Residue replacements in a minibinder against an Actinomycetes SUKH-3 domain protein

Target, a SUKH-3 domain containing protein from Actinomycetes: MAEAGPWKRAAEALKKRKKTEEAETRFTTEVERVLRLSGWSPGRRTDIAVWKEQLSGFSWHPAAERFLTEFGGVSVDVSGPGVDVAREPFTIDPELAVGEEEAFEELSERFGRRFFPLGEIGQGEFFLALDEDGVLYLLAAWAFRLGPVEQGLENLVTGVKAVKLSLPE

Starting binder, 66 residues: MDLERVLRAAAMFKKPRRFFFALGSIWREAGREFDPEELREALREAVAEKGLDPDDFDDFLERAAR

The predicted pose of the binder on its target:
């Protein structure tokens, strides 16, 4: 029996199954624990119809719809030293940005992105926002990049410093 | 940094607390590029222009430094 026959197929099947399990491990153990304690679980779906109406003055995009469907309403209560900065509580509630449509439009134009509000961190020190490519940001007078959803949530929960964006031009 | 551009962005925040947080971010980020006295006066002028009390911003900065 050739080694490339049944043994190779079995070894490839085991590697594929292990790779699938690693792909399903979306967050590190600690971040997943924190998110689950905060009300998130794999496959979570939330009705966003009320937010679609409340936030009609903002530039909705499919990435924001997907994010809020999964994470909307989650409040994460972390504190203490982080990797780079102190960990701060944050809340996924885009309603907190109602009334700030012009500020979001200005920041979006300035940085060349379609920022959509997701909530706040630091008791309102920063808005949390998502661009059309599914990248997370902290917004105030500047924009600070956290990264794509999984990386950005890891960075928020563990206290990794966001990267200040340069102004275009 | 283009201070005028970031102050205009901060001024678009309608809620006073959000505006003060945005100014605090400018204070921390730009404080290495500008004379502190001149920067503080520019921020206080932005507060006054919005119809808010610049002394409330001073109090906000003091509390944030704790």
């Amino acid at each position: 029996m050739a080694e490339a026959g049944p043994w190779k197929r079995a070894a490839e099947a085991l590697k594929k199954r292990k790779k699938t399990e690693e792909a399903e491990t979306r967050f590190t153990t600690e971040v997943e624990r924190v998110l689950r304690l905060s009300g998130w679980s794999p496959g979570r779906r939330t009705d966003i119809a009320v937010w679609k109406e409340q936030l009609s003055g903002f530039s909705w995009h499919p990435a924001a719809e997907r994010f809020l469907t999964e994470f909307g309403g989650v409040s994460v209560d972390v504190s203490g030293p982080g990797v780079d900065v102190a960990r701060e509580p944050f809340t996924i509630d885009p309603e907190l940005a109602v009334g700030e449509e012009e500020a979001f439009e200005e920041l979006s134009e300035r940085f060349g992105r379609r920022f959509f509000p997701l909530g706040e961190i630091g008791q309102g020190e920063f808005f949390l926002a998502l661009d059309e490519d599914g990248v997370l940001y902290l917004l105030a007078a500047w924009a600070f990049r956290l990264g794509p959803v999984e990386q950005g949530l890891e960075n928020l929960v563990t206290g990794v410093k966001a990267v200040k964006l340069s102004l275009p031009e | 940094m283009d201070l005028e551009r970031v102050l205009r962005a901060a001024a678009m925040f309608k809620k006073p607390r959000r505006f003060f947080f945005a100014l605090g971010s400018i204070w921390r980020e730009a404080g290495r590029e500008f004379d502190p006295e001149e920067l503080r006066e520019a921020l206080r002028e932005a507060v006054a222009e919005k119809g808010l009390d610049p002394d409330d911003f001073d109090d906000f900065l003091e509390r944030a430094a704790r």

The site combines acidic target residues (Glu100, Glu102, Glu106, Glu120, Glu125) with nonpolar ones (Ala103, Phe127, Ala140, Ala141, Trp142) and the basic Arg110 and Lys164. The binder meets it mainly with helix 1, helix 2 and the loop between them. All structures and binding effects described here come from computation rather than measurement. Each mutant is made from, and compared with, the template, meaning the best binder so far.

(1) Next to the template, the K15Y/F21D mutant is predicted to bind the target far worse. Binder Lys15 hydrogen-bonds through its backbone to target Glu100, and binder Phe21 lies against target Gln123, Gly124 and Glu125. The mutant cannot be placed reliably on the target. An aspartate may be repelled by Glu125, but the two replacements cannot be judged separately.

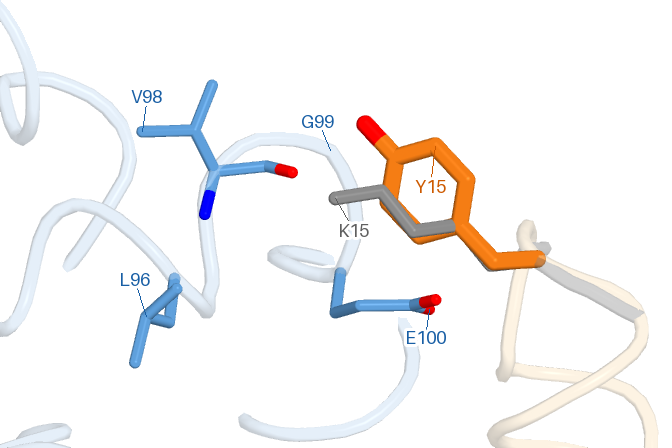
K15Y, with the mutant laid onto the template's pose, showing the old side chain in gray, the new one in orange, and target Leu96, Val98, Gly99 and Glu100 in blue. Throughout, dashed lines are the polar contacts of just the one model drawn; the discussion ignores those that don't recur across predictions.

(2) In this binder, K14E is predicted to reduce binding. Lys14, in the binder's loop, forms a salt bridge with target Glu102 and a backbone hydrogen bond to target Glu100. No dependable complex emerges for the mutant, plausibly because reversing the charge turns attraction to this acidic patch into repulsion.

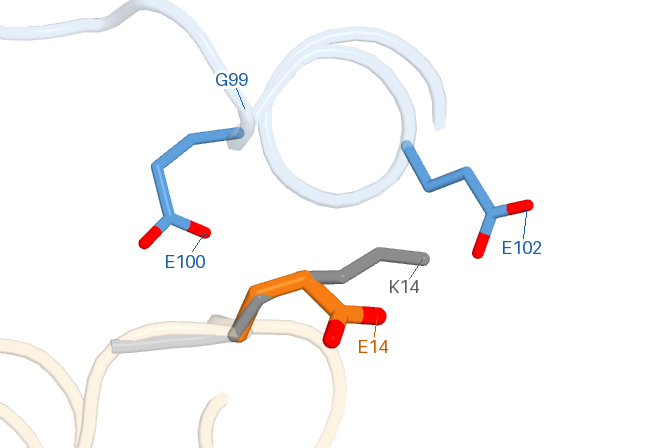
K14E beside target Gly99, Glu100 and Glu102.

(3) Carrying R5W and F21N, the binder is predicted to bind better than the template. In helix 1, Arg5 makes a backbone hydrogen bond to target Arg110 but brings two positive charges together, whereas Trp5 rests against Arg110 without that penalty. In helix 2, Asn21 gives up contact with target Gln123 and hydrogen-bonds to the backbone of target Gly124. Nearby, binder Arg17 gains a salt bridge with target Glu120, while binder Arg18 loses its bond to Gly124. Either replacement could account for the gain, and both enter the template.

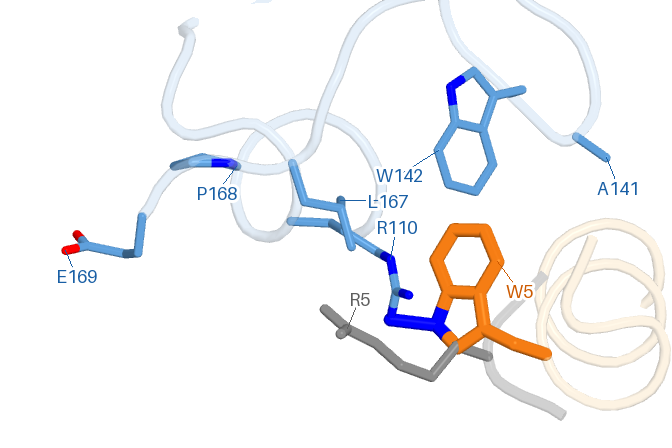
R5W among target Arg110, Ala141, Trp142 and Leu167.

(4) With W5Q, K15I and N21Y, the computed affinity for the target falls sharply. In the template, binder Trp5 contacts target Arg110, binder Lys15 hydrogen-bonds to target Val98 and Glu100, and binder Asn21 bonds to target Gly124. The mutant's position is too uncertain to show which disruption matters most.

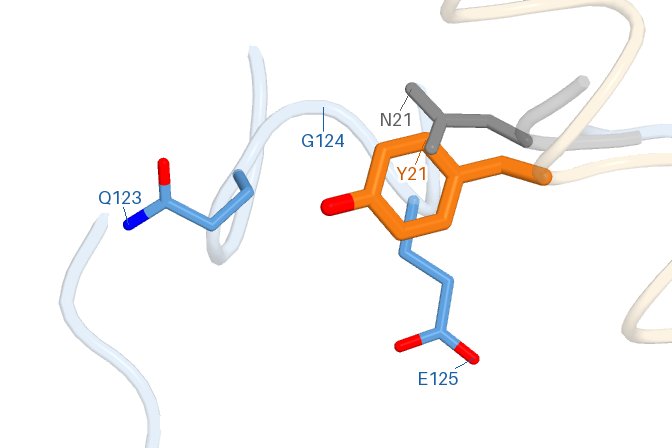
N21Y beside target Gln123, Gly124 and Glu125.

(5) The F13M mutant is expected to bind the target about as well as the template. Phe13, in the binder's loop, nestles against target Glu100, Ala103, Phe127 and Ala140. Methionine keeps all of these but Ala140, and binder Trp5 additionally reaches target Leu107. A large nonpolar side chain seems sufficient here, with or without a ring. The template retains Phe13.

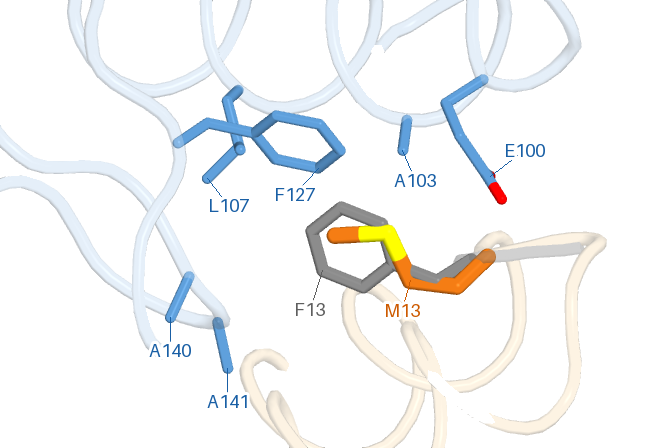
F13M among target Glu100, Ala103, Phe127 and Ala140.

(6) The predicted outcome of A22R and E29S for engagement of the target is a large loss. In binder helix 2, Ala22 sits against target Ala141 and Glu29 against target Phe144. The mutant has no well-defined binding mode. Arginine may be too large for the space that alanine occupies, although shortening residue 29 could also contribute.

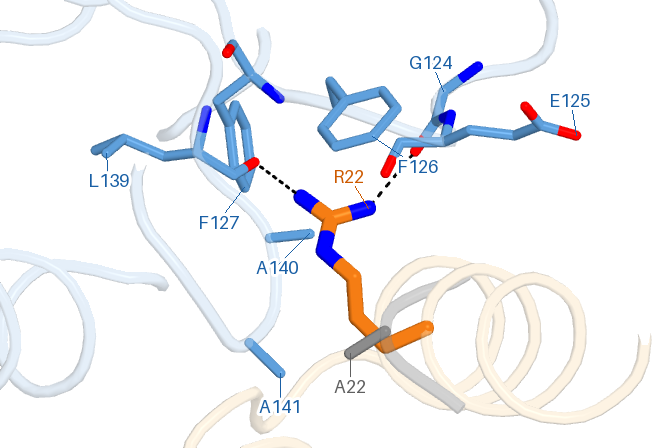
A22R near target Glu125, Phe126, Ala140 and Ala141.

(7) Next to the template, the N21L mutant is modelled as binding worse. Binder Leu21 still touches target Gly124 and Glu125, but its side chain cannot make asparagine's hydrogen bond to the Gly124 backbone. The salt bridge from binder Arg17 to target Glu120 also disappears. This stretch of target backbone appears to reward a small, neutral polar partner over nonpolar contact alone.

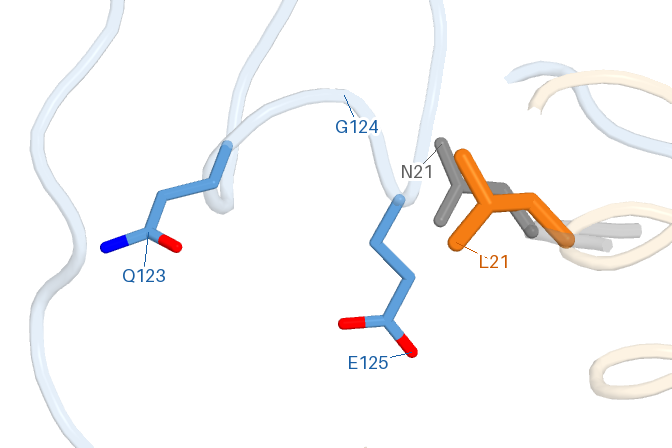
N21L beside target Gln123, Gly124 and Glu125.

(8) In this binder, F13E, R17K and R18H together greatly reduce predicted binding. Binder Phe13 normally covers a largely nonpolar patch, while both arginines pair with target Glu120 and bond to the target backbone, Arg17 at Gln123 and Arg18 at Leu96. No reliable complex is obtained. Placing an acid near target Glu100 and dismantling the arginine network are both plausible causes.

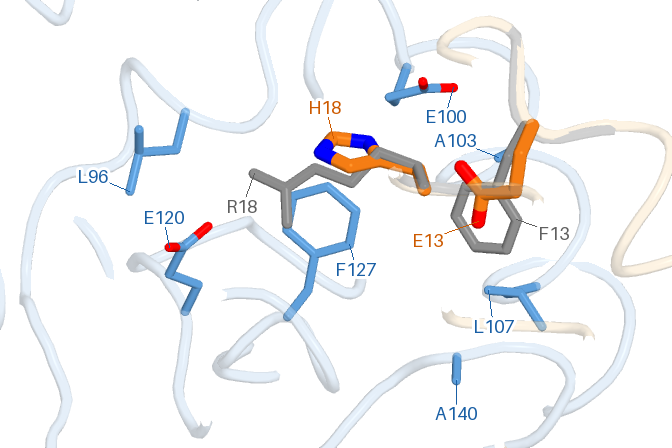
F13E and R18H, laid onto the template's pose, with target Leu96, Glu100, Glu120 and Phe127.

(9) Carrying K14D, the binder is expected to bind worse than the template. Binder Asp14 preserves the backbone hydrogen bond to target Glu100 but loses lysine's salt bridge with target Glu102. Taken with K14E, this suggests that a positive side chain is useful here in addition to the backbone contact.

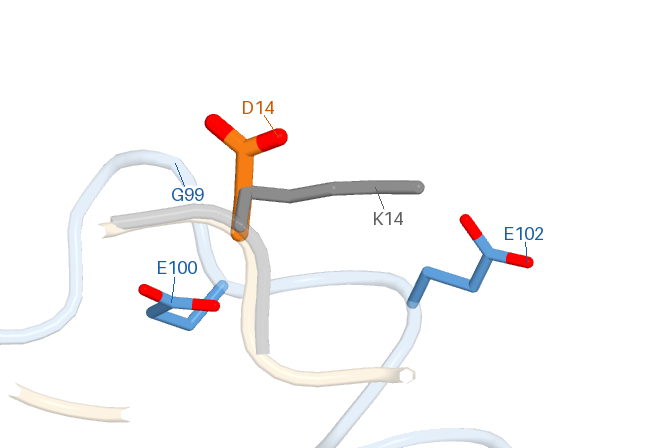
K14D beside target Gly99, Glu100 and Glu102.

(10) With W5E, the modelled affinity for the target falls. Binder Trp5 lies against target Arg110, whereas Glu5 only grazes target Leu167, and binder Glu29 loses contact with target Phe144. Although glutamate is opposite in charge to Arg110, no salt bridge forms. The broad indole surface is probably what suits this position.

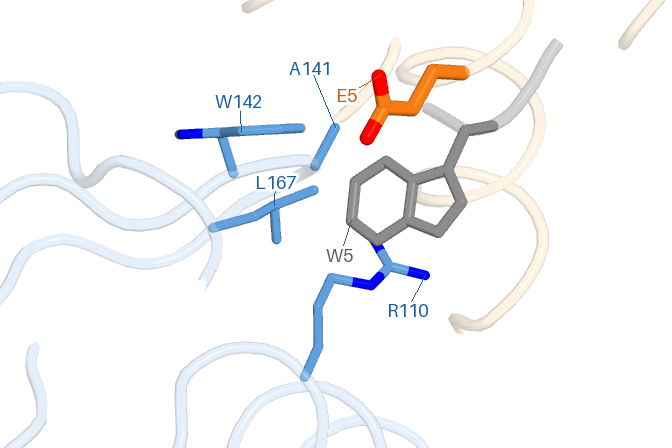
W5E among target Arg110, Ala141, Trp142 and Leu167.

(11) The I26P mutant is predicted to bind the target far worse. Binder Ile26 contacts target Ala141 from within helix 2, and the mutant finds no convincing placement. Proline lacks the backbone amide hydrogen that a helix needs, so it may distort this whole binding segment as well as removing a nonpolar contact.

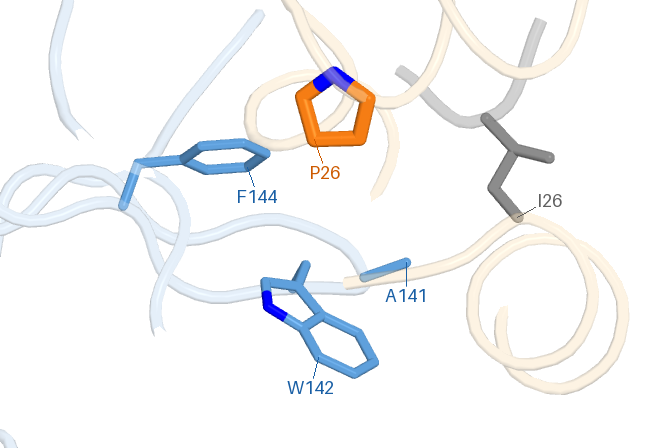
I26P, laid onto the template's pose, with target Ala141, Trp142 and Phe144.

(12) The computed outcome of S25N for engagement of the target is an improvement. Ser25, in binder helix 2, scarcely reaches target Phe126 and Ala140. Asn25 fits against target Ala140 and Phe144 and hydrogen-bonds to the target backbone at Ala141 and Trp142. Binder Arg18 also regains its bond to target Gly124, though binder Arg28 loses packing against target Glu125. The longer amide side chain apparently spans a gap that serine cannot. S25N joins the template.

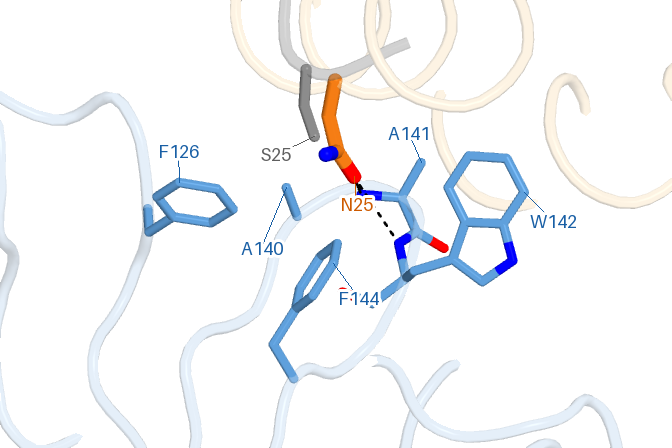
S25N among target Phe126, Ala140, Ala141, Trp142 and Phe144.

(13) Next to the template, the W5F/K14I/R18L mutant is expected to bind much more weakly. Binder Trp5 by now contacts target Arg110, Phe111 and Leu167, while binder Lys14 and Arg18 form salt bridges with target Glu102 and Glu120, respectively. The mutant cannot be positioned with confidence. Removing two positive charges from opposite an acidic surface is a likely cost, though the smaller ring may matter too.

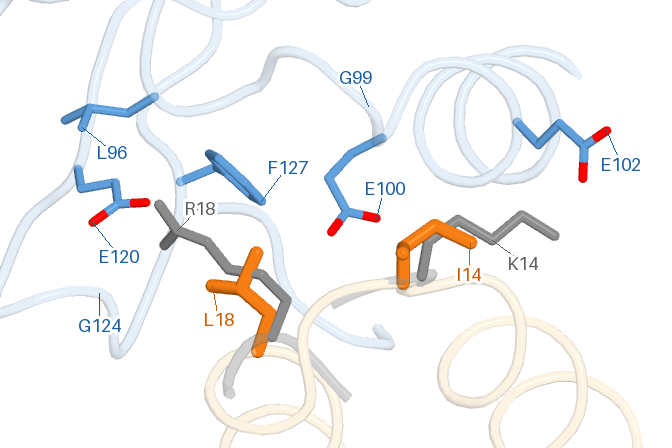
R18L and K14I with target Leu96, Glu100, Glu102 and Glu120.

(14) In this binder, V6A is predicted to boost binding. Both valine and alanine at this helix 1 position touch target Trp142. Elsewhere, binder Arg8 gains a salt bridge with target Glu106, and binder Glu29 loses packing against target Trp142 and Lys164. The smaller side chain may let the helix settle more comfortably, but the local contacts do not establish this. V6A is carried forward.

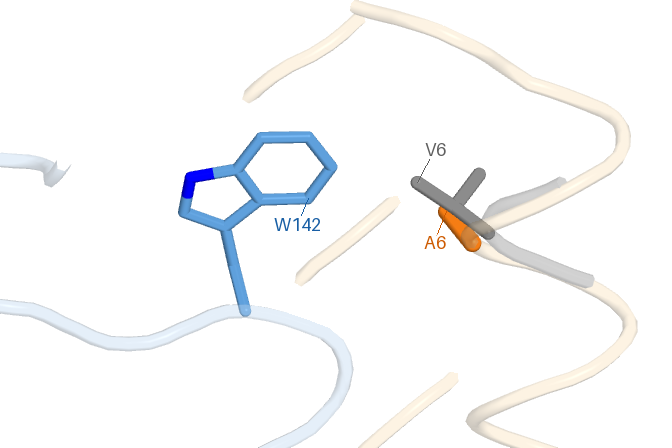
V6A beside target Trp142.

(15) Carrying M1P and M12K, the binder is modelled as binding like the template. Binder Pro1 loses methionine's contact with target Trp142, while binder Lys12 keeps the contacts with target Glu102, Ala103 and Glu106 without forming a salt bridge. New contacts from binder Asp2 to target Leu167 and from binder Glu29 to Trp142 may offset the loss. Neither replacement is kept.

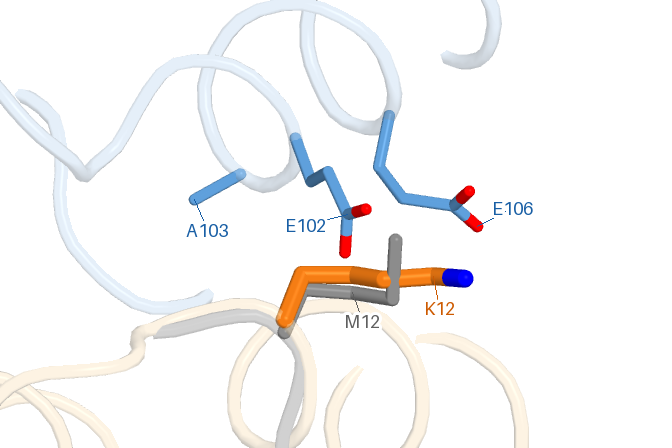
M12K beside target Glu102, Ala103 and Glu106.

(16) With A6L and E29D, the predicted affinity falls steeply. Binder Leu6 still touches target Trp142, and binder Asp29 still touches target Phe144 but lacks glutamate's salt bridge with target Lys164. Binder Asn25 gains contact with target Phe126 yet loses its hydrogen bonds to the target backbone, and binder Arg18 loses its bond to target Gly124. Extra bulk at position 6, shorter reach at position 29, or both may shift helix 2 out of alignment.

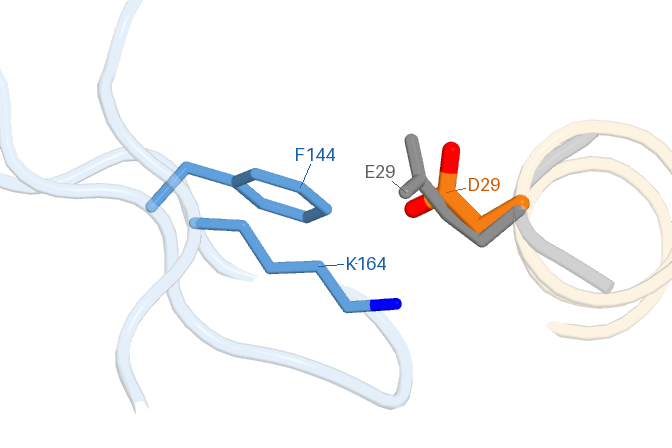
E29D beside target Phe144 and Lys164.

(17) The M1Q/R17H/N25S mutant is expected to bind the target worse. Binder Gln1 and His17 make no lasting contacts, whereas their predecessors engage target Trp142, Glu120 and Gln123. Binder Ser25 merely brushes the segment to which asparagine hydrogen-bonds, and the salt bridge from binder Arg8 to target Glu106 is lost. Given mutant 12, the return to serine probably contributes, but the share of the other replacements is unresolved.

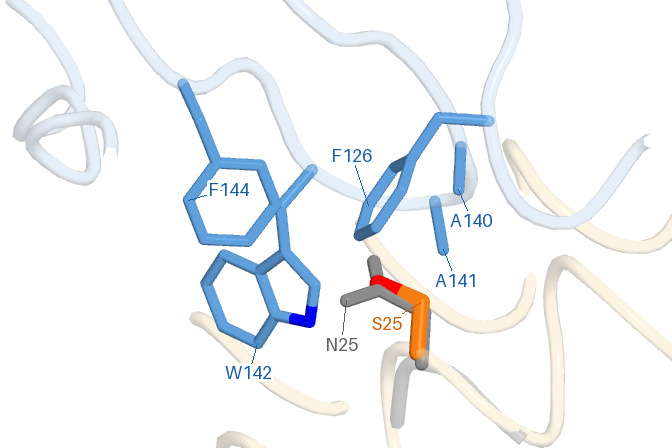
N25S among target Phe126, Ala140, Ala141, Trp142 and Phe144.

(18) The predicted outcome of R8E, A9I and G24L for engagement of the target is an improvement. Binder Arg8 pairs with target Glu106 but sits close to the like charge of target Arg110; Glu8 pairs with Arg110 instead. Binder Ala9 hardly reaches target Ala141, whereas Ile9 fills the space against target Glu106, Leu107 and Ala141. Binder Leu24 adds a contact with target Glu125 that glycine lacks. Better charge matching and fuller packing may both help, and all three replacements enter the template without individual credit.

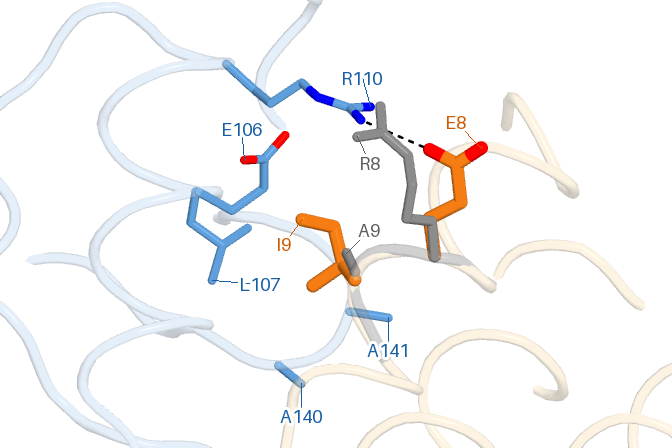
A9I and R8E with target Glu106, Leu107, Arg110 and Ala141.

(19) Next to the template, the I9V/R17S mutant is computed to bind about equally well. Binder Val9 keeps contact with target Leu107 and Ala141 and exchanges target Glu106 for Arg110. Binder Ser17 loses arginine's salt bridge with target Glu120 and its bond to target Gln123. Arg17 thus seems less important than its contacts imply, unless the valine compensates. The template is unchanged.

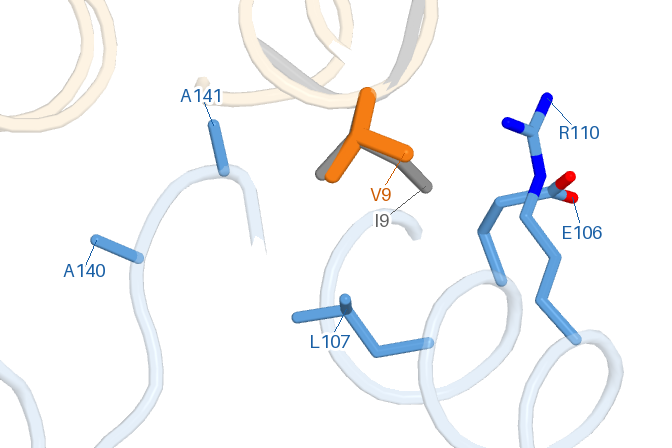
I9V among target Glu106, Leu107, Arg110 and Ala141.

The best design overall is mutant 18, which carries R5W, V6A, R8E, A9I, F21N, G24L and S25N. It is predicted to bind far better than the starting binder, and its interface is modelled with confidence.

Final binder: MDLEWALEIAAMFKKPRRFFNALLNIWREAGREFDPEELREALREAVAEKGLDPDDFDDFLERAAR

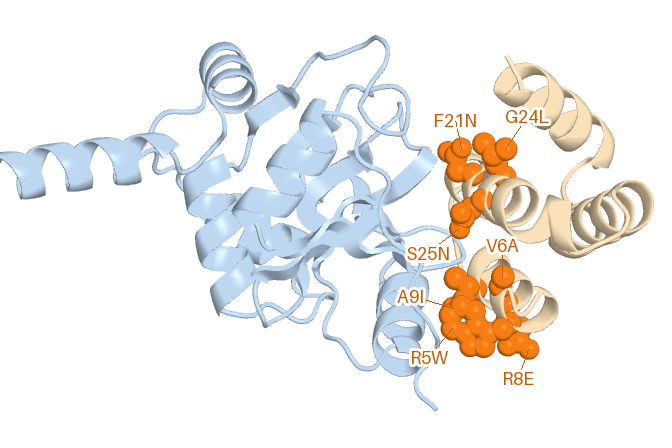
The whole final complex, with the target in pale blue, the binder in pale orange and the side chains that differ from the start as orange spheres.

In binder helix 1, the predictions favor a broad aromatic side chain at position 5, where tryptophan meets target Leu107, Arg110, Phe111, Trp142 and Leu167, and a small one at position 6. An acid at position 8, facing target Arg110, and a branched nonpolar residue at position 9 are supported only in combination with other replacements. In the binder's loop, they favor phenylalanine or methionine at position 13 and a positive charge at position 14 for target Glu102, with the backbone bonded to target Glu100.

In binder helix 2, the predictions favor asparagines at positions 21 and 25, each hydrogen-bonded to the target backbone. Binder Arg18, paired with target Glu120, appears worth preserving, as do binder Ala22, Leu24 and Glu29, although none is tested alone. Binder positions 1, 12 and 17 seem more tolerant. The predictions disfavor acids at binder positions 5 and 14, leucine at 21, serine at 25 and proline in place of Ile26, and, less certainly, added bulk at positions 6 and 22.